# Antibody variants against a DUF4351 domain-containing protein

The target, a DUF4351 domain-containing protein from Cyanophyceae: MSRKDIEVTRRLNSEKEPQAIRDAKEIEARSLILKLLNRRLGNIPDVLLSQIQALSLEQLEAVGEALLDFSTLADLERWLQGQVRG

The starting antibody Fv, numbered sequentially along each chain: VH: QVQLVQSGAEVKKPGSSVKVSCKASGGTFKNRAASWVRQAPGQGLEWMGGINLVAGTTNYAQKFQGRVTITADESTSTAYMELSSLRSEDTAVYYCARGPGDLITLLRIWGQGTMVTVSS VL: DIQMTQSPSTLSASVGDRVTITCRASRDIFYFLAWYQQKPGKAPKLLIYLAVFLSSGVPSRFSGSGSGTEFTLTISSLQPDDFATYYCQQTDKNYPLTFGGGTKVEIK

Here is the predicted structure of the unmutated complex.
Amino acid sequence: MSRKDIEVTRRLNSEKEPQAIRDAKEIEARSLILKLLNRRLGNIPDVLLSQIQALSLEQLEAVGEALLDFSTLADLERWLQGQVRG
Amino acid sequence: QVQLVQSGAEVKKPGSSVKVSCKASGGTFKNRAASWVRQAPGQGLEWMGGINLVAGTTNYAQKFQGRVTITADESTSTAYMELSSLRSEDTAVYYCARGPGDLITLLRIWGQGTMVTVSS
Amino acid sequence: DIQMTQSPSTLSASVGDRVTITCRASRDIFYFLAWYQQKPGKAPKLLIYLAVFLSSGVPSRFSGSGSGTEFTLTISSLQPDDFATYYCQQTDKNYPLTFGGGTKVEIK
């Protein structure tokens, strides 16, 4: 391994991932999150689907933890409202 | 951010009871949900039961039904687990644990554990 | 109740090895599975939730895969900090919570 390879690795670790990689991860995470929500809650209304489509990768990961405690669509609604501004 | 701090180690005689406390700090809890998990020396993790204050329910593993009582005091942010009719087989570390918010099935936050030793 | 079966119960490995631990559920639990790491004298630490998502602060050498009834935890290049016992847990049902029997990863 060359010094250039080590430097590239360090830069990647200290910087945010390339946008294309993050976009692909968001698509995959969103798809899985939607499957999980449907399994847990049944069909998700279009208005909530639109809000889920707008979530960042970090928010998708966070809802993945939260959905384990969802019992109703209202739980999802409350969670999504908390994400808009805090 | 949320921390769970448990009461100290205890040495008990067979036939007695133990009550372990678990105080949450570093957050606001209107709804209290906690699980209790024990681990005998050298053994795996064993769920004992849990409490959900929103649902107003307490659930126990069948093995402990009748011997374990789990309660919570929302005003002090403290959960309790009491195990009665102690036997040597109850020697274990007892953990309280919970998820973020009111999550009870995913155990992200764990107390430090409370060693309970049951010996003559 | 959902029974969780882990294998192997003990695994000997060297630093740098790829380590694979498996977990089977007695019924289909979709992706509702968590992995924990535990070191002696310490509480378990959440590594992975929903079978595949890394918990915050967990090194990227850890990964989870699987769905349904078969799940795998992989450590791509074992580090000294990774010698520990690993547990799977189903997160599909609230009661009872059920864990695998554990897999102890020891230095070879």

Every structure and outcome here is a computational prediction, not an experimental measurement.

## Light-chain F32R

Light-chain F32R is predicted to impair binding severely. In CDR-L1, F32 rests against target L36, R39, R40 and L68, whereas the arginine variant cannot be placed reliably. A positive charge probably suits neither the leucines nor the neighboring arginines.

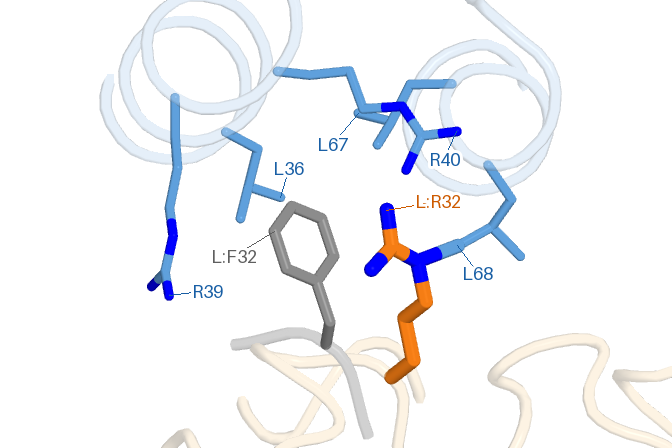
Light-chain F32R, with the old side chain gray, the new one orange, and target L36, R39, R40, L67 and L68 blue. Dashes in these pictures mark polar contacts in a single prediction; the text counts only contacts that most of the models share.

## Light-chain F30E and L50I

With light-chain F30E and L50I, the antibody underperforms in silico. F30 in CDR-L1 lies along target K35, L36 and R39, and L50 in CDR-L2 meets L36, G64 and L68. The variant's pose is uncertain. Losing the ring or moving the side-chain branch could each disturb this nonpolar fit.

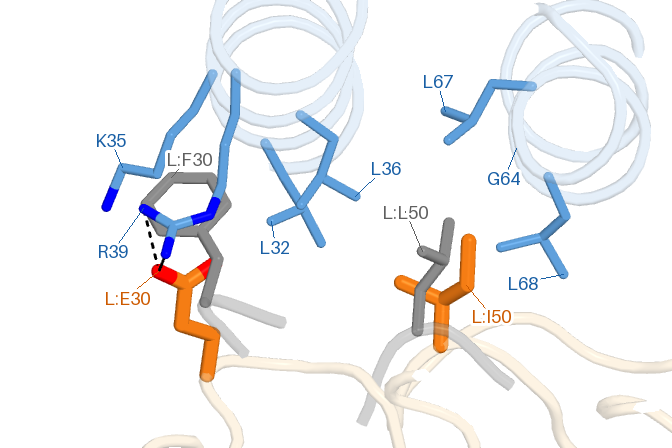
Light-chain F30E and L50I near target K35, L36, R39, G64 and L68.

## Light-chain D28W and Y49H

Light-chain D28W and Y49H together give a poorer predicted binder. D28 in CDR-L1 has no persistent contact, while framework Y49 hydrogen-bonds to the target's E61 backbone and touches G64 and E65. No dependable pose emerges, so the cause remains open.

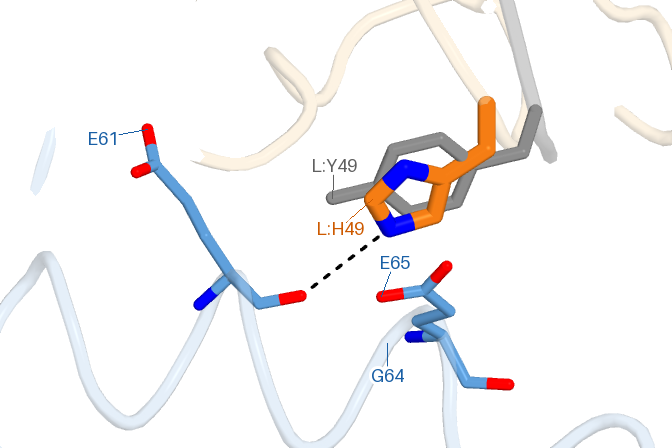
Light-chain Y49H beside target E61, G64 and E65.

## Heavy-chain I104L

Heavy-chain I104L leaves predicted binding essentially unchanged. Neither side chain makes steady contact with the target from this CDR-H3 position, which may explain the tolerance.

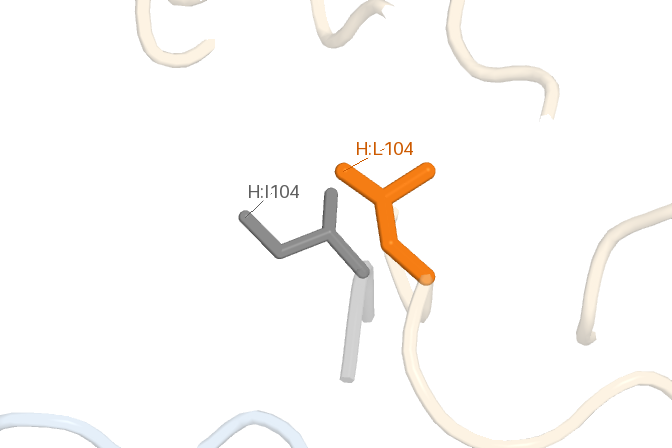
Heavy-chain I104L, with no target residue close enough to draw.

## Heavy-chain L106F and light-chain V52D

Combining heavy-chain L106F with light-chain V52D is expected to hurt considerably. L106 in CDR-H3 sits against target E65 and L68, and V52 in CDR-L2 grazes L32. The variant has no trustworthy placement. The larger ring may crowd its site, or the new charge may sit badly near leucine.

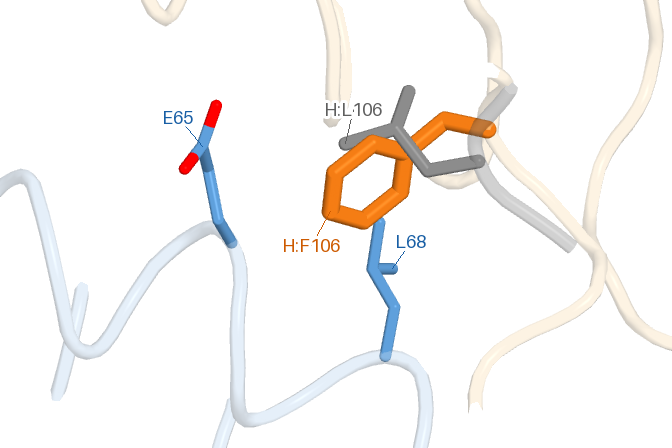
Heavy-chain L106F near target E65 and L68, with the variant laid onto the earlier pose.

## Light-chain F30K

On its own, light-chain F30K yields a much poorer predicted binder. The phenylalanine covers target L36 between K35 and R39; with lysine, the binding geometry is unresolved. Trading a nonpolar ring for a positive charge among like charges is a plausible cause.

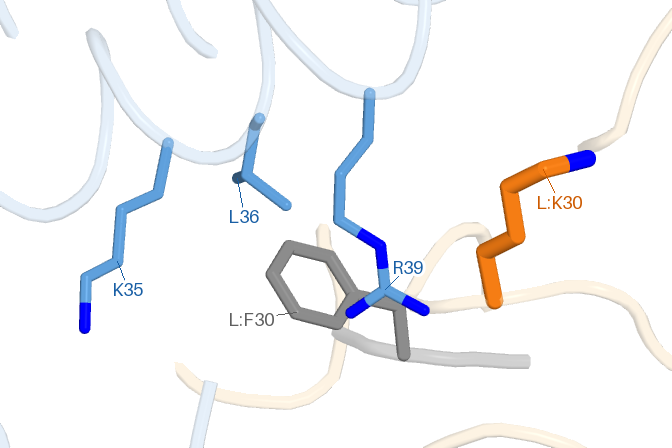
Light-chain F30K beside target K35, L36 and R39.

## Light-chain F32Y

The light-chain F32Y variant is expected to be a weaker binder. It adds only a hydroxyl to the ring facing target L36, R39, R40 and L68, yet its pose is uncertain. The site may lack room or a hydrogen-bond partner for that polar tip.

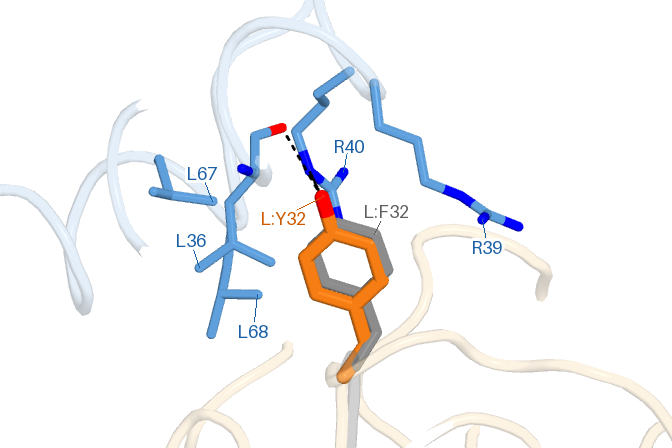
Light-chain F32Y among target L36, R39, R40, L67 and L68.

## Light-chain Y49V and D92G

Light-chain Y49V with D92G performs about as well as the running best in silico. Valine keeps contact with target E65 but loses G64 and the hydrogen bond to E61. In CDR-L3, glycine gives up a faint contact with R39, and light-chain F32 also loses R40. These contacts appear dispensable here, unless the changes offset each other.

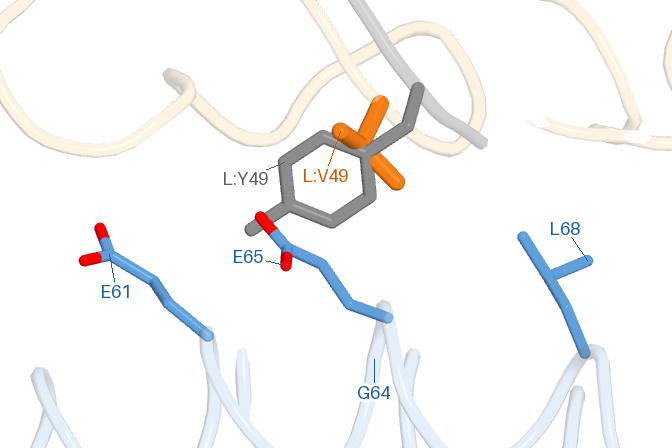
Light-chain Y49V near target E61, G64, E65 and L68.

## Light-chain L50K

Light-chain L50K underperforms badly in silico. Leucine fits against target L36, G64 and L68, whereas the lysine variant finds no well-defined pose. Burying a charge on this largely nonpolar surface is probably costly.

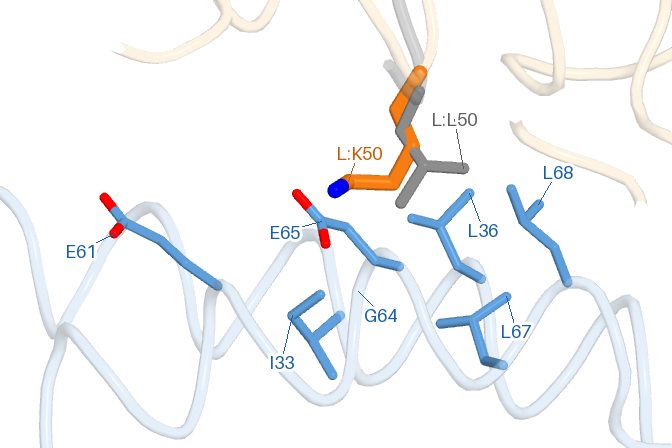
Light-chain L50K amid target I33, L36, E61, G64, E65 and L68.

## Light-chain F32I

Predicted binding hardly moves with light-chain F32I. Of the phenylalanine's partners, isoleucine keeps only target L68, and light-chain Y31 loses L36. Alongside the arginine and tyrosine results, this suggests that nonpolar character matters more at position 32 than an aromatic ring. The starting design remains the running best.

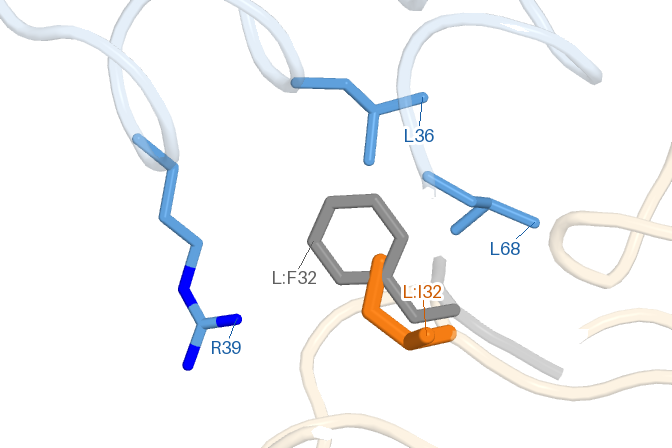
Light-chain F32I near target L36, R39 and L68, with the old binder laid onto the new pose.

## Heavy-chain P100E

Heavy-chain P100E is predicted to improve binding greatly and becomes the running best. Proline and glutamate alike only brush target E65, so the direct contact explains little. Elsewhere in CDR-H3, L103 exchanges target L68 for E65 and A66, and the I104 backbone gains a hydrogen bond to D69. Removing proline's backbone constraint may let the loop settle more favorably.

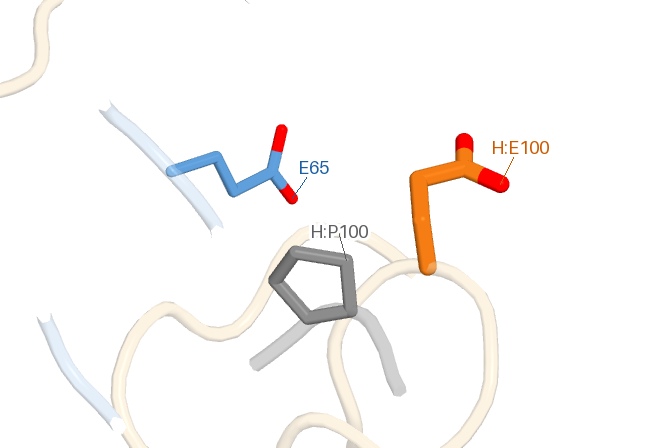
Heavy-chain P100E beside target E65.

## Heavy-chain V54T and L103T

Heavy-chain V54T plus L103T outperforms the running best in silico, and both changes carry forward. Position 54 in CDR-H2 has no steady contact before or after. T103 retains target D69 but releases E65 and A66. Heavy-chain E100 now rests against E65, and light-chain K93 hydrogen-bonds to target S71, although heavy-chain T105 loses contacts with L68 and D69, and light-chain D28 loses its backbone hydrogen bond to R39. A small polar residue may suit this acidic patch, but neither change can be credited alone.

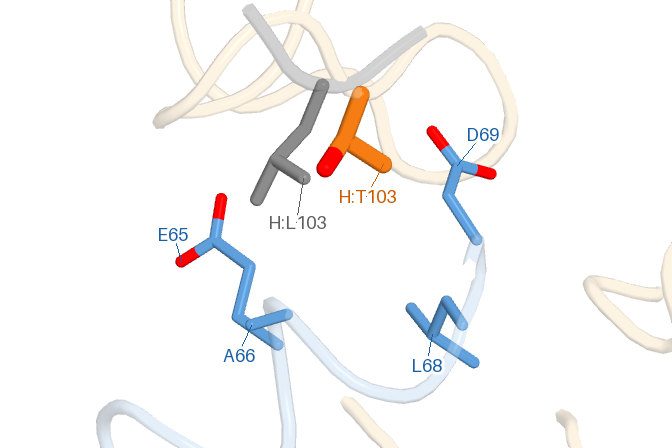
Heavy-chain L103T near target E65, A66, L68 and D69.

## Light-chain L50F

Light-chain L50F is expected to hurt. The ring meets the same target residues as leucine: L36, G64 and L68. However, light-chain Y49 loses its E61 hydrogen bond and E65 contact, and F32 loses R40. Since lysine also fares poorly, this site appears to select for size as well as nonpolar character.

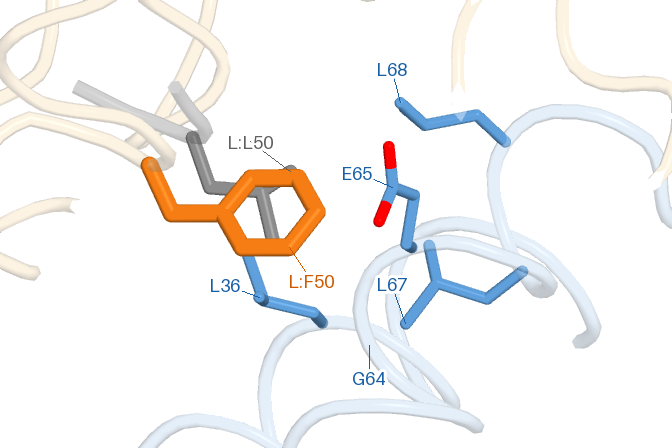
Light-chain L50F among target L36, G64, E65, L67 and L68.

## Heavy-chain I104T and R108D

Heavy-chain I104T with R108D is expected to be a far weaker binder. T104 turns a glancing contact with target D69 into hydrogen bonds, and light-chain D92 gains a salt bridge to R39. But in CDR-H3, the R108 salt bridge to target E65 gives way to an aspartate near that like charge. Heavy-chain E100 also loses its E65 contacts, and light-chain K93 its bond to S71. Repulsion is the likeliest explanation, though the pairing prevents a firm assignment.

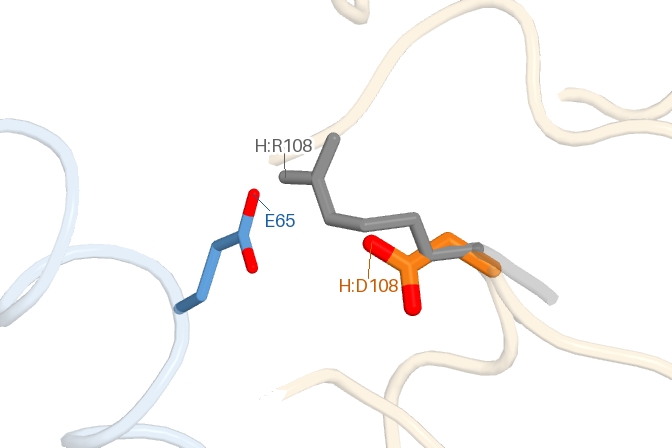
Heavy-chain R108D beside target E65.

## Light-chain F53W

Light-chain F53W is a better predicted binder and takes over as the running best. In CDR-L2, phenylalanine covers target A29, L32 and I33; tryptophan keeps these and reaches L60 and E61. Heavy-chain T105 regains its L68 contact and backbone hydrogen bond to D69, and light-chain D28 its backbone bond to R39. The broader ring probably fills this mostly hydrophobic surface more completely and steadies the interface.

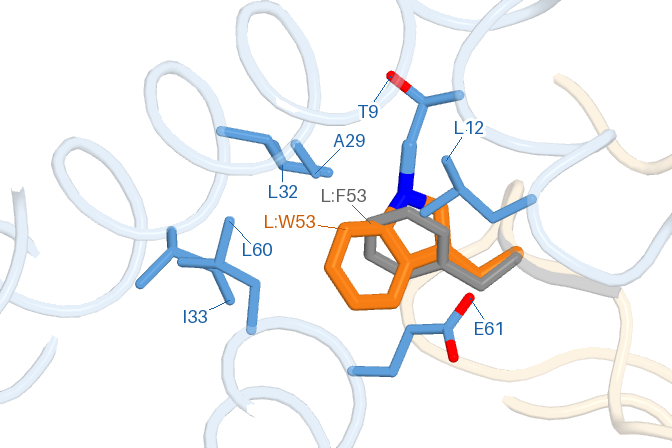
Light-chain F53W against target A29, L32, I33, L60 and E61, with the old binder laid onto the new pose.

## Light-chain W53F and K93S

Light-chain W53F together with K93S is predicted to impair binding. Phenylalanine gives up target L60 and E61. In CDR-L3, K93 lies against D69 and hydrogen-bonds to its backbone and to S71, whereas serine holds no lasting contact. The pose shifts, and the restored heavy-chain T105 and light-chain D28 contacts vanish. The previous variant already shows a preference for tryptophan, so any added cost of serine is unclear.

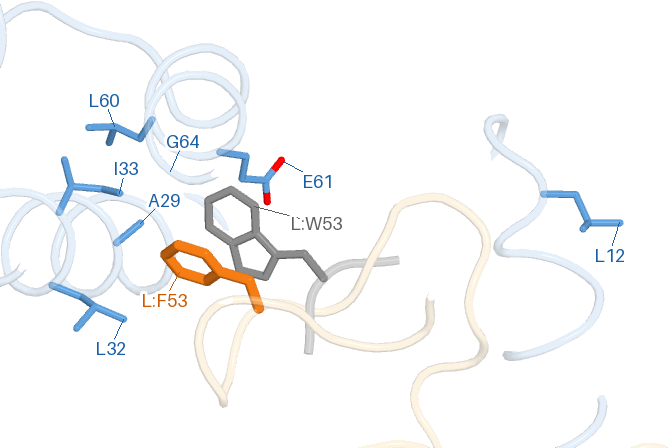
Light-chain W53F near target A29, L32, I33, L60 and E61.

## What the predictions favor

The best design carries heavy-chain V54T, P100E and L103T with light-chain F53W. It far outperforms the start in silico, and its interface is predicted with confidence.

Its sequence is: VH: QVQLVQSGAEVKKPGSSVKVSCKASGGTFKNRAASWVRQAPGQGLEWMGGINLTAGTTNYAQKFQGRVTITADESTSTAYMELSSLRSEDTAVYYCARGEGDTITLLRIWGQGTMVTVSS VL: DIQMTQSPSTLSASVGDRVTITCRASRDIFYFLAWYQQKPGKAPKLLIYLAVWLSSGVPSRFSGSGSGTEFTLTISSLQPDDFATYYCQQTDKNYPLTFGGGTKVEIK

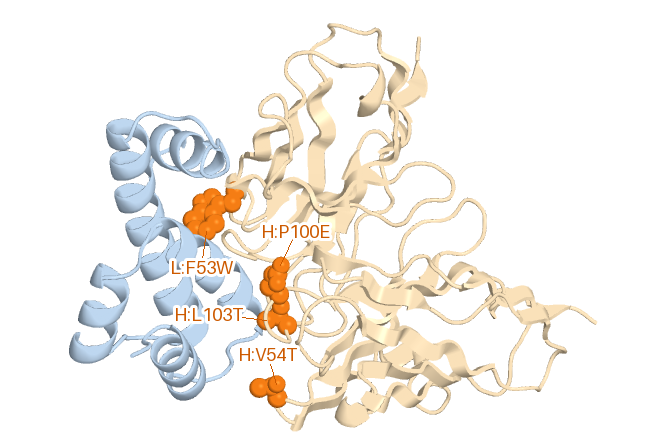
The final complex, with the target pale blue, the binder pale orange and the changed side chains as orange spheres.

The predictions favor nonpolar light-chain residues over the target's helical face around L32, I33, L36 and L68. Position 53 benefits from tryptophan, position 50 prefers leucine to phenylalanine or lysine, and position 30 does best with phenylalanine among the residues tried. Position 32 accepts phenylalanine or isoleucine. Light-chain Y49 contributes contacts but appears replaceable, at least by valine alongside D92G.

Polar contacts border this core. Heavy-chain R108 pairs with target E65, heavy-chain I104 and T105 and light-chain K93 hydrogen-bond to D69, and light-chain D28 and D92 pair with R39 and R40. Not all are shown to be necessary. In CDR-H3, glutamate is strongly favored over proline at position 100, perhaps through loop shape, while threonine at 103 is supported only together with V54T.

The changes to avoid are a positive charge at light-chain 30, 32 or 50, even where the target has acidic residues nearby, a hydroxyl on the ring at 32, extra bulk at 50, and probably an acidic residue at heavy-chain 108 facing target E65.